# Swapping residues on a minibinder against a pentapeptide repeat protein

The target is a bacterial pentapeptide repeat-containing protein, and the binder is an 81-residue minibinder.

Target sequence: MARDCPGCNLKDADLRQANLVGANLQGANLQGVDLSRANLRRANLEGANLSGATMLSTNLPGANLKNADLTGADLSGSNLIQADFTGAELDNSIFKNTLQEGSKGLR

Starting binder sequence: MDLSKLSAEELLELAKEFAKEHLGEKYSEELAKYLEAVKNTKSDEAAEKALDFIGDTGMSAPAFYLYRIVYLFIKKLKKEQ

Predicted complex (target, then binder):
Amino acid sequence: MARDCPGCNLKDADLRQANLVGANLQGANLQGVDLSRANLRRANLEGANLSGATMLSTNLPGANLKNADLTGADLSGSNLIQADFTGAELDNSIFKNTLQEGSKGLR
Amino acid sequence: MDLSKLSAEELLELAKEFAKEHLGEKYSEELAKYLEAVKNTKSDEAAEKALDFIGDTGMSAPAFYLYRIVYLFIKKLKKEQ
């Protein structure tokens, strides 16, 4: 609960190494954020705007990214095991060196 | 190495050995307790606890790779049921 901020405006925030495990960020504006090395295991990011986000080496196993906007986001080096990207906008996003077992919506 | 070709028992042993080599013997011994609980019960609760233990370790390539090994171990065990 303390990490919950649905619909929040966090545009361009520096959230590097943040502990956001299980956080409810549904519909949040995370455009341009830096989530590098943050822990978002089982976080709810459904419908969030992550366009242009820097998400290097981010821990996202089991995260809900349904219908999120990840246009131009860089997720290189991230753990995406069981993450759900169903309906997400992935144009120009980067998934280099990611772990994707059990994920949905990445192809 | 193609992890998809390993049996559940092979993945269990690999997880313990990898954890010992990259994260330490003490860490590997604690992980083994979680993995034995998964093996013995095959419950979603035990699996979640094992993955939580690894997922809270850190944002490093060894921790992420270990997460993959354990996830595949759990998946193989559940296919056997």

Nothing here has been measured: the structures are modelled, and each effect reported below rests on how a structure prediction model scores the interface.

## 1. D52N + Y71E

Both swaps land on binder residues that touch the target. D52, on helix 3, lies against target R41 and forms salt bridges with target R41 and R42. Y71, on helix 4, packs against target I81, Q82 and E101. N52 is neutral, while E71 trades an aromatic ring for a negative charge.

Binding-wise, the D52N + Y71E variant is predicted to be greatly impaired, so the starting design remains the current lead. The model can't place either new side chain with confidence, so there are no new contacts to read. One likely problem is E71, which brings a negative charge close to target E101, also negative. The pair was tested together, so the blame can't be divided.

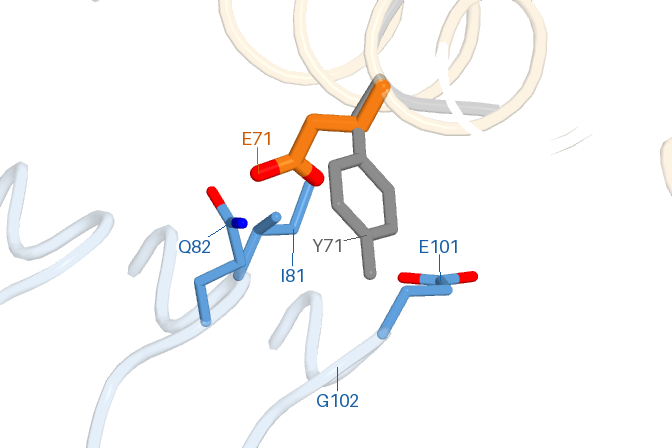
Close-up of Y71E laid onto the earlier design's pose, with the old side chain in gray, the new one in orange and target residues I81, Q82, E101 and G102 in blue. In every panel, a dashed line is a polar contact in that particular model; only those that persist from model to model count as bonds in the text.

## 2. M59N + F64L

M59 sits in the loop before helix 4 and packs on target R37, N39 and N59. F64, near the start of helix 4, covers target S57, N59, S78 and N79. N59 on the binder is shorter and polar; L64 stays greasy but has no ring.

M59N + F64L — call: predicted far worse. The current lead stands. Neither replacement settles into a position the model trusts. Both swaps give up something the old residues offered, a long nonpolar chain at 59 and a flat aromatic face at 64, and either loss could contribute.

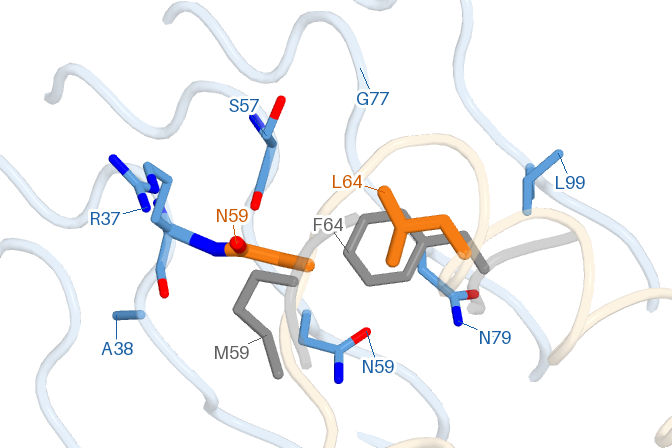
Close-up of F64L and M59N, with target residues R37, A38, S57, N59, G77, N79 and L99.

## 3. F64V + L72Q

F64 is the same helix 4 ring, resting on target S57, N59, S78 and N79. L72, further along that helix, only grazes target E101. V64 is a much smaller nonpolar side chain, and Q72 is polar.

The likely effect of F64V + L72Q is that predicted binding gets much weaker, and the current lead is kept. The new contacts are unresolved in the model. V64 probably can't cover the area a phenyl ring does, though the share owed to L72Q is unknown.

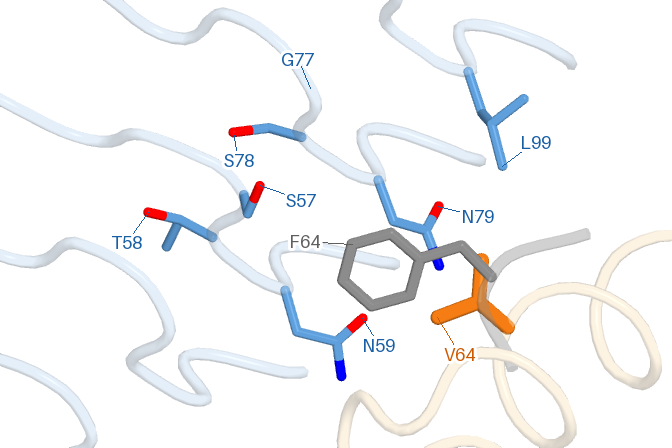
Close-up of F64V, with target residues S57, T58, N59, G77, S78, N79 and L99.

## 4. E48K + F64P

E48, on helix 3, packs on target R42 and pairs with it in a salt bridge. F64 again supplies the ring over target S57, N59, S78 and N79. K48 reverses the charge, and P64 puts a proline into helix 4.

When E48K + F64P is applied, contact with the target should weaken sharply, according to the prediction. The lead doesn't change. No reliable placement comes back for either residue. K48 would set positive charge against positive target R42, which is a plausible cost, but P64 also removes the ring, so the two effects are tangled.

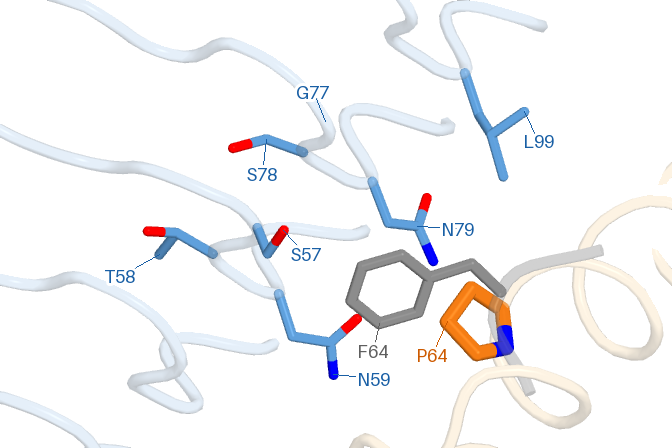
Close-up of F64P, with target residues S57, T58, N59, G77, S78, N79 and L99.

## 5. A37S + R68E

A37, on helix 2, has no lasting contact with the target. R68, on helix 4, packs on target I81, L99 and E101 and makes a salt bridge with E101. S37 is a small polar change; E68 flips the charge.

Binding-wise, the A37S + R68E variant is predicted to be severely impaired, leaving the current lead in place. The modelled position of both new residues is too uncertain to interpret. The probable trouble is like charges meeting, since E68 would face target E101 where an attractive pair used to be. A37S was not tested separately.

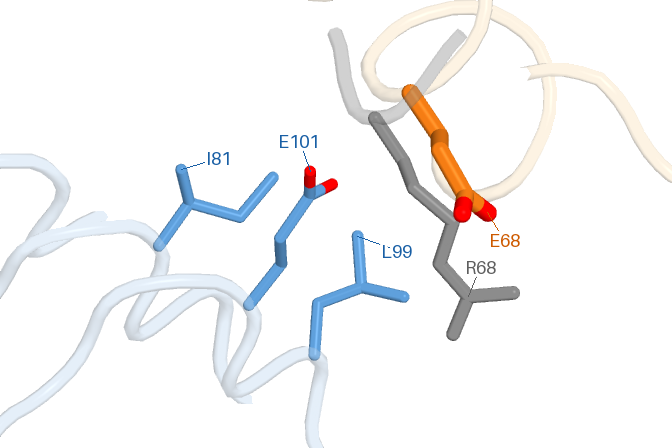
Close-up of R68E, with target residues I81, L99 and E101.

## 6. L51H + Y71Q

L51, on helix 3, has only a marginal contact with target Q82. Y71, on helix 4, packs on target I81, Q82 and E101. H51 is more polar than leucine, and Q71 is polar with no ring.

L51H + Y71Q — call: predicted far worse. The current lead carries on. The model offers no dependable view of the new contacts. Q71 has no aromatic surface to lay against target I81, which may matter here, but H51 could be part of the loss too.

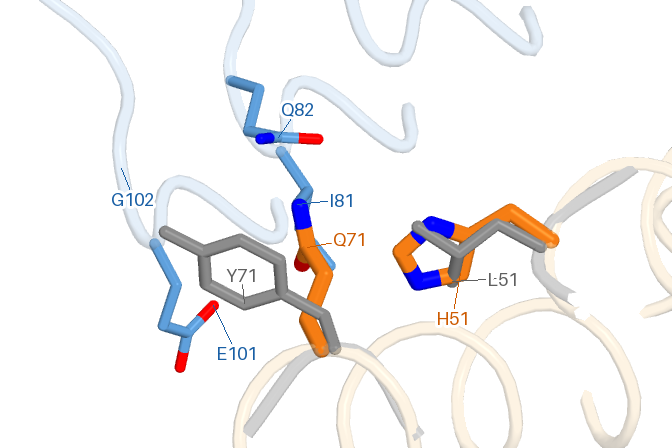
Close-up of Y71Q and L51H laid onto the earlier design's pose, with target residues I81, Q82, E101 and G102.

## 7. M59E + F64T

M59 is the loop residue packed on target R37, N39 and N59, and F64 is the ring over target S57, N59, S78 and N79. E59 carries a negative charge, and T64 is small and partly polar.

The likely effect of M59E + F64T is that predicted binding gets far weaker, so nothing carries forward. Where the new side chains sit is left unsettled. On charge alone, E59 might have suited target R37, yet the pair still does badly. Losing nonpolar bulk at both positions at once is a reasonable suspect.

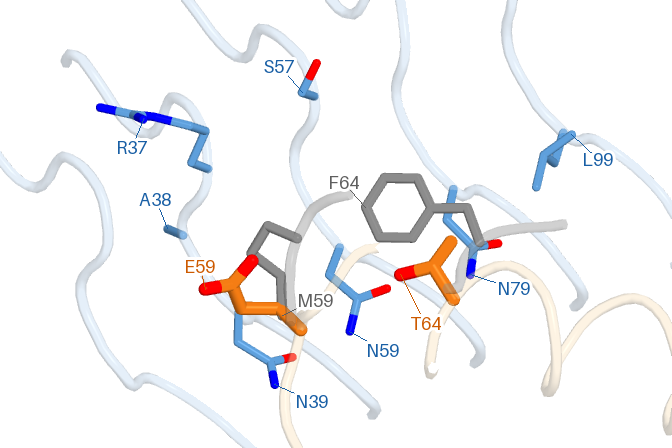
Close-up of F64T and M59E, with target residues R37, A38, N39, S57, N59, N79 and L99.

## 8. E48P + Y65F

E48 packs on target R42 and holds a salt bridge to it. Y65, on helix 4, makes just a light touch on target L99. P48 is uncharged and fits poorly inside a helix; F65 differs from tyrosine only by the missing hydroxyl.

When E48P + Y65F is applied, contact with the target should weaken drastically, by the model's estimate. The lead stays as it was. Neither residue gets a trustworthy placement. P48 can't replace the charge that paired with target R42, and it may also disturb helix 3. Y65F looks milder on paper, but this step doesn't isolate it.

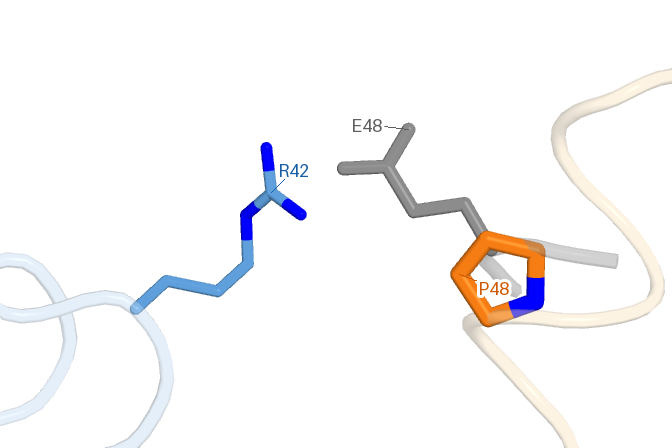
Close-up of E48P, with target residue R42.

## 9. G55L + Y71W

G55, on helix 3, has no side chain to offer, but its backbone hydrogen-bonds to target N39 and N59. Y71 packs on target I81, Q82 and E101. L55 adds nonpolar bulk, and W71 keeps an aromatic group while making it larger.

Binding-wise, the G55L + Y71W variant is predicted to be badly impaired, and the current lead is retained. The model is unsure of both new residues. Size is the common thread: L55 may crowd a spot where the backbone comes close to the target, and W71 is bulkier than the tyrosine it replaces. Which one hurts more can't be told.

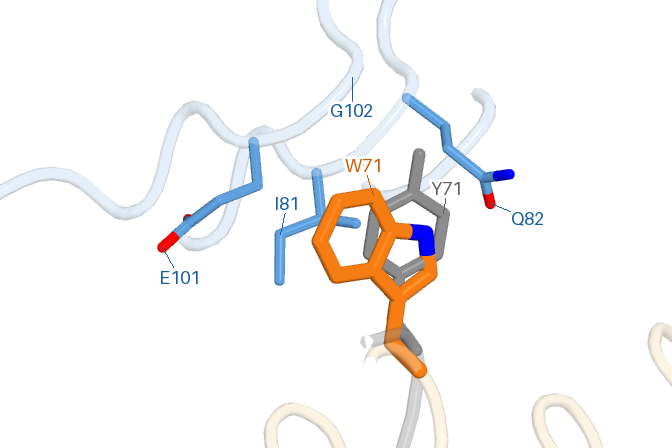
Close-up of Y71W, with target residues I81, Q82, E101 and G102.

## 10. E48Y + Y71H

E48 provides the salt bridge and packing at target R42; Y71 provides the packing on target I81, Q82 and E101. Y48 is aromatic and uncharged. H71 keeps a ring, but a smaller and more polar one.

E48Y + Y71H — call: predicted far worse. The current lead holds. No new contact can be assigned with confidence. Y48 lacks the negative charge that answered target R42, a likely cost, with H71 as a possible second one.

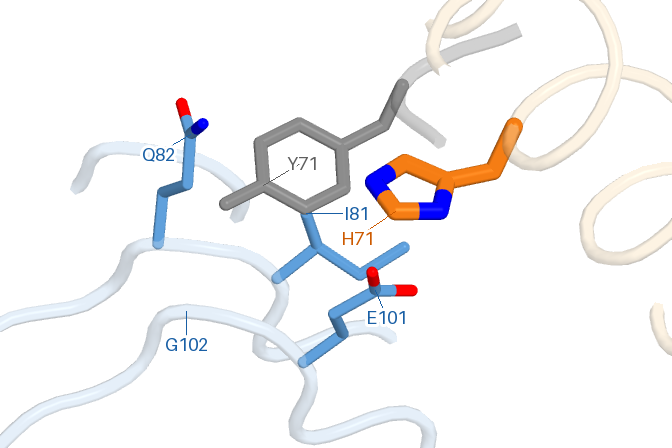
Close-up of Y71H, with target residues I81, Q82, E101 and G102.

## 11. M59H + R68Y

M59 packs on target R37, N39 and N59 from the loop. R68 packs on target I81, L99 and E101, with a salt bridge to E101. H59 is a polar ring, and Y68 is aromatic without a full charge.

The likely effect of M59H + R68Y is that predicted binding gets weaker, and the lead is unchanged. Again the new placements are too doubtful to describe. Y68 could still offer surface to target I81 and L99, but it can't form a salt bridge with target E101, which probably counts against it.

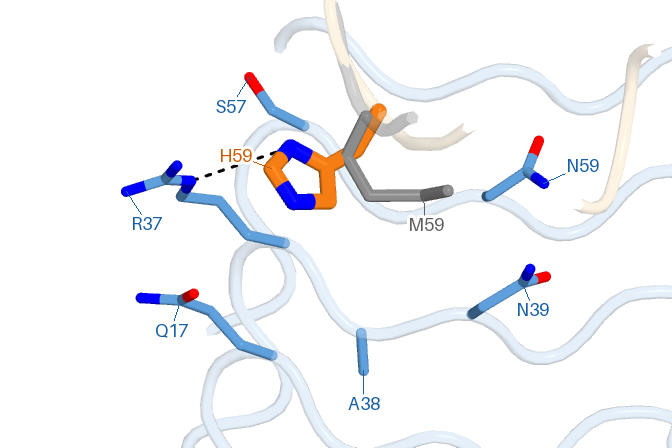
Close-up of M59H, with target residues Q17, R37, A38, N39, S57 and N59.

## 12. F64Y + Y65Q

F64 packs on target S57, N59, S78 and N79. Its neighbor Y65 barely reaches target L99. Y64 keeps the ring and adds a hydroxyl; Q65 drops the ring for a polar chain.

When F64Y + Y65Q is applied, contact with the target should strengthen greatly, the model predicts. This variant becomes the current lead. The side chain of Y64 now hydrogen-bonds to the backbone of target S57 and N59, and it packs on target S57, T58, N59 and N79. Q65 keeps the same slight touch on L99. The likely gain is polar bonding added to an aromatic contact, though Y65Q came along untested by itself.

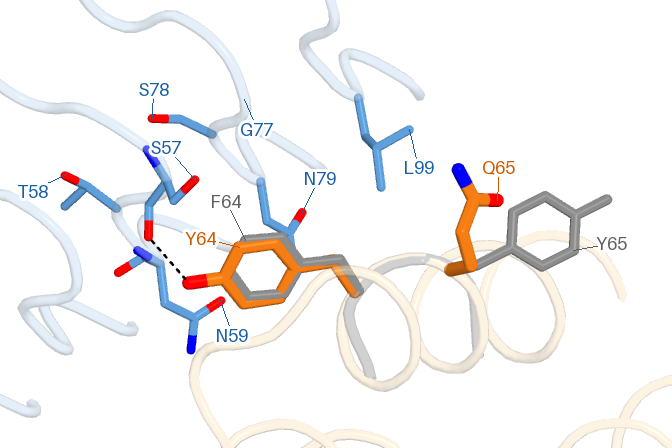
Close-up of F64Y and Y65Q, with target residues S57, T58, N59, G77, S78, N79 and L99.

## 13. G55D + D56N

G55 hydrogen-bonds through its backbone to target N39 and N59. D56, next to it at the end of helix 3, forms a salt bridge with target R41. The swaps in effect move the acid one position back.

Binding-wise, the G55D + D56N variant is predicted to be impaired, so it isn't carried forward. D55 does pick up a salt bridge and packing with target R41, plus a hydrogen bond to target N59, and binder E48 gains a salt bridge with R41. N56 has no stable contact. The charge pairing is replaced, yet the result is worse, and the contacts alone don't explain why.

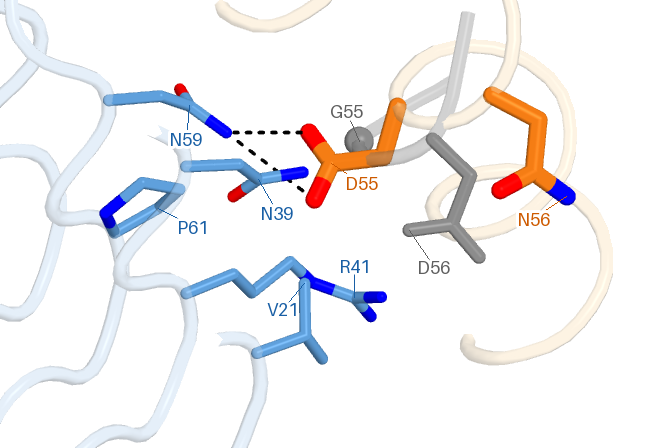
Close-up of G55D and D56N, with target residues V21, N39, R41, N59 and P61.

## 14. I54V + A61P

Neither I54, on helix 3, nor A61, at the start of helix 4, has a steady contact with the target. V54 is slightly smaller, and P61 is more rigid.

I54V + A61P — call: predicted better. It takes over as the current lead. V54 and P61 don't contact the target either, and the backbone of G55 even loses its hydrogen bond to target N39. Any benefit is presumably indirect, perhaps through the binder's own fold, but the contacts don't show it.

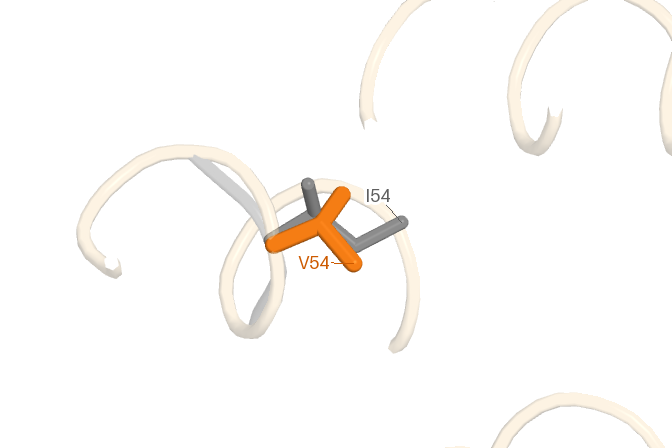
Close-up of I54V, where no target residue is near enough to be drawn.

## 15. L23F + D52A

L23, on helix 1, is away from the target. D52, on helix 3, packs on target R41 and has salt bridges to target R41 and R42. F23 is a larger nonpolar residue, while A52 gives up the charge.

The likely effect of L23F + D52A is that predicted binding gets stronger, and the pair is adopted into the current lead. F23 still makes no target contact, and A52 only skims R41. Losing two salt bridges would not suggest a gain, so the contacts leave this one unexplained. It does imply that an acid at 52 is dispensable in this background.

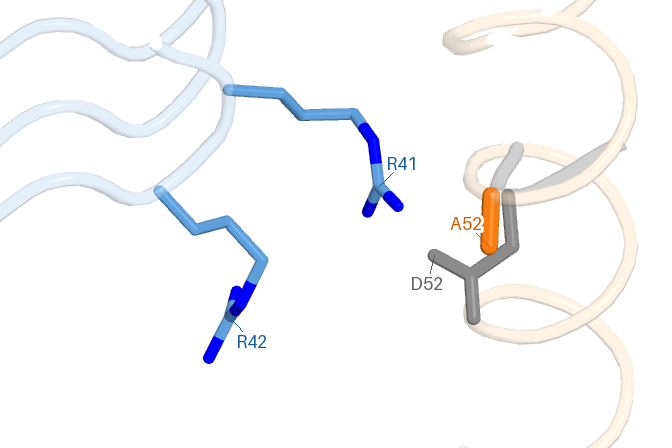
Close-up of D52A, with target residues R41 and R42.

## 16. L51F + G55N

L51 lightly touches target R41 and Q82. G55 now has one backbone hydrogen bond, to target N59. F51 is bulkier, and N55 adds a polar side chain where there was none.

When L51F + G55N is applied, contact with the target should weaken severely in the model's view. The lead is kept. N55 packs on target R41 and hydrogen-bonds to N59, while F51 has only a faint contact with R41. Meanwhile D56 loses its hydrogen bond to target N39 and its salt bridge with R41, and Y64 no longer packs on T58. The added bulk may be displacing better contacts, but from which position is unclear.

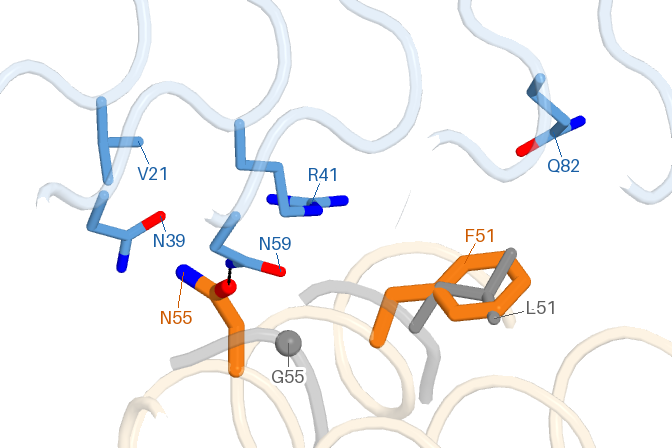
Close-up of G55N and L51F, with target residues V21, N39, R41, N59 and Q82.

## 17. G55A + D56Q

G55 supplies the backbone hydrogen bond to target N59. D56 hydrogen-bonds to target N39 and forms a salt bridge with R41. A55 adds a single methyl group, and Q56 is neutral.

Binding-wise, the G55A + D56Q variant is predicted to be heavily impaired, and the current lead remains. A55 has only slight contact with target N39, R41 and N59, Q56 has none that lasts, and Y64 loses its packing on T58. A neutral Q56 can't form a salt bridge with target R41, which likely costs something, with A55 as a possible contributor.

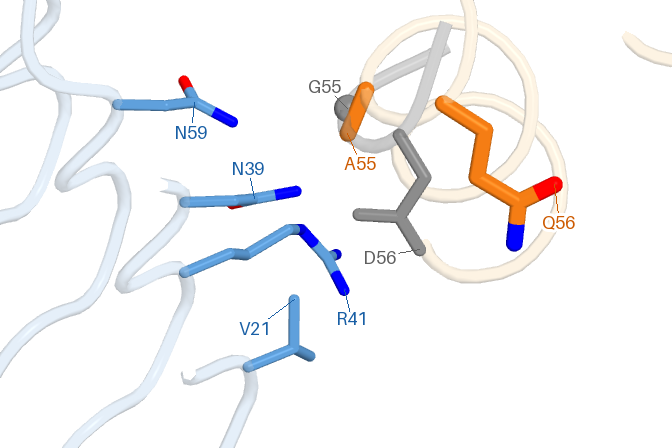
Close-up of G55A and D56Q, with target residues V21, N39, R41 and N59.

## 18. G55A + Y64F

G55 is the glycine bonded through its backbone to target N59. Y64 packs on target S57, T58, N59 and N79, and its side chain hydrogen-bonds to the backbone of S57 and N59. F64 would keep the ring without the hydroxyl.

G55A + Y64F — call: predicted worse. The current lead survives. A55 keeps the backbone hydrogen bond to target N59 and also packs on R41. F64 packs on target S57, N59, S78 and N79 but loses both hydrogen bonds. The missing hydroxyl is the likelier cause, though A55 isn't cleared.

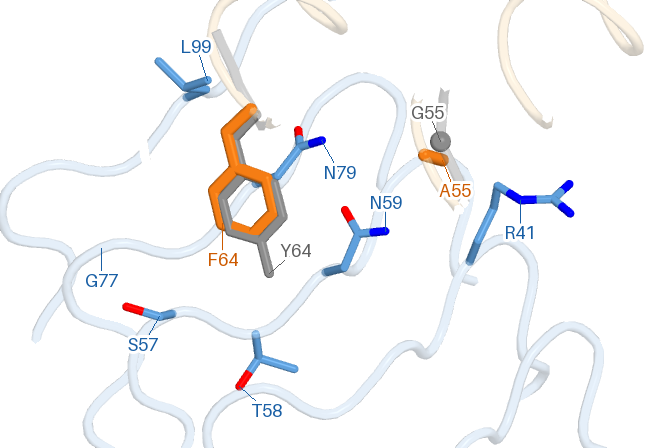
Close-up of Y64F and G55A, with target residues R41, S57, T58, N59, G77, N79 and L99.

## 19. M59W + Q65L

M59 packs on target R37, N39 and N59, and Q65 just brushes L99. W59 is large and aromatic; L65 is nonpolar.

The likely effect of M59W + Q65L is that predicted binding gets much weaker, so the swaps are dropped. W59 packs on target R37 only, losing N39 and N59, while L65 keeps the same faint touch on L99. The bulky ring probably fits this spot less well than methionine's slim chain, with some doubt because Q65L was present too.

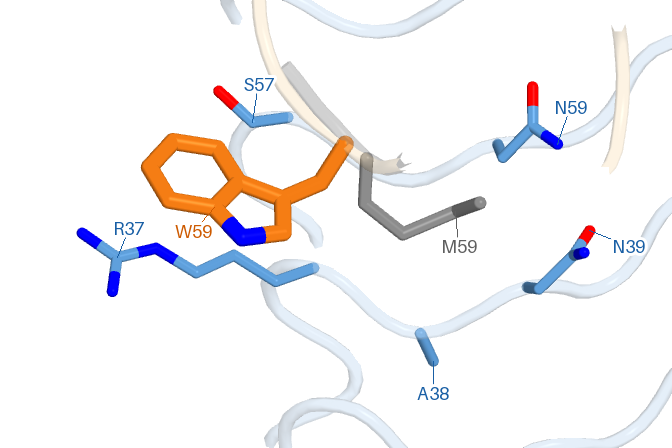
Close-up of M59W, with target residues R37, A38, N39, S57 and N59.

## What this target wants from a binder

The overall best is the lead from step 15, which carries L23F, D52A, I54V, A61P, F64Y and Y65Q and is predicted to bind far better than the start.

Final binder sequence: MDLSKLSAEELLELAKEFAKEHFGEKYSEELAKYLEAVKNTKSDEAAEKALAFVGDTGMSPPAYQLYRIVYLFIKKLKKEQ

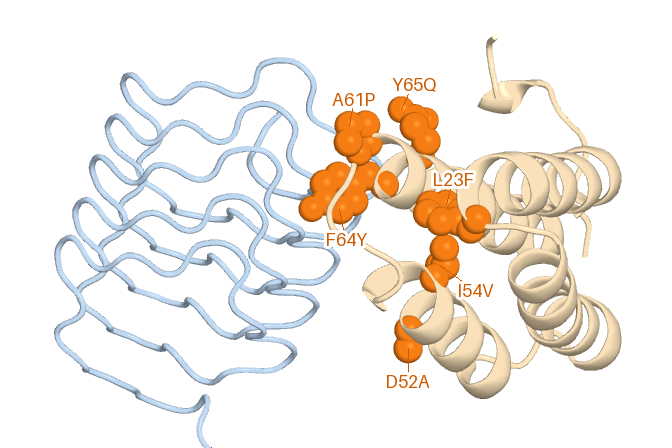
The whole final complex, with the target in pale blue, the binder in pale orange and the side chains that differ from the start as orange spheres.

The predictions favor an aromatic residue at binder position 64, and tyrosine over phenylalanine, because its side chain can also bond to the backbone of target S57 and N59. Leucine, valine, threonine and proline all appear in poor variants there.

Around target R41 and R42, the predictions favor acids at 48 and 56, but not everywhere: 52 does well as alanine. Near target E101, they favor arginine at 68 and tyrosine at 71, and an acid at either place is best avoided. At 59 methionine outlasts polar, charged and bulky aromatic replacements, and at 55 glycine outlasts everything tried. Y67, packed on target P61 and I81, was never varied, so its importance is only presumed.

Every step changed two residues, so these are leanings, not isolated effects. The gains from steps 14 and 15 also warn that contacts alone don't account for everything the model rewards.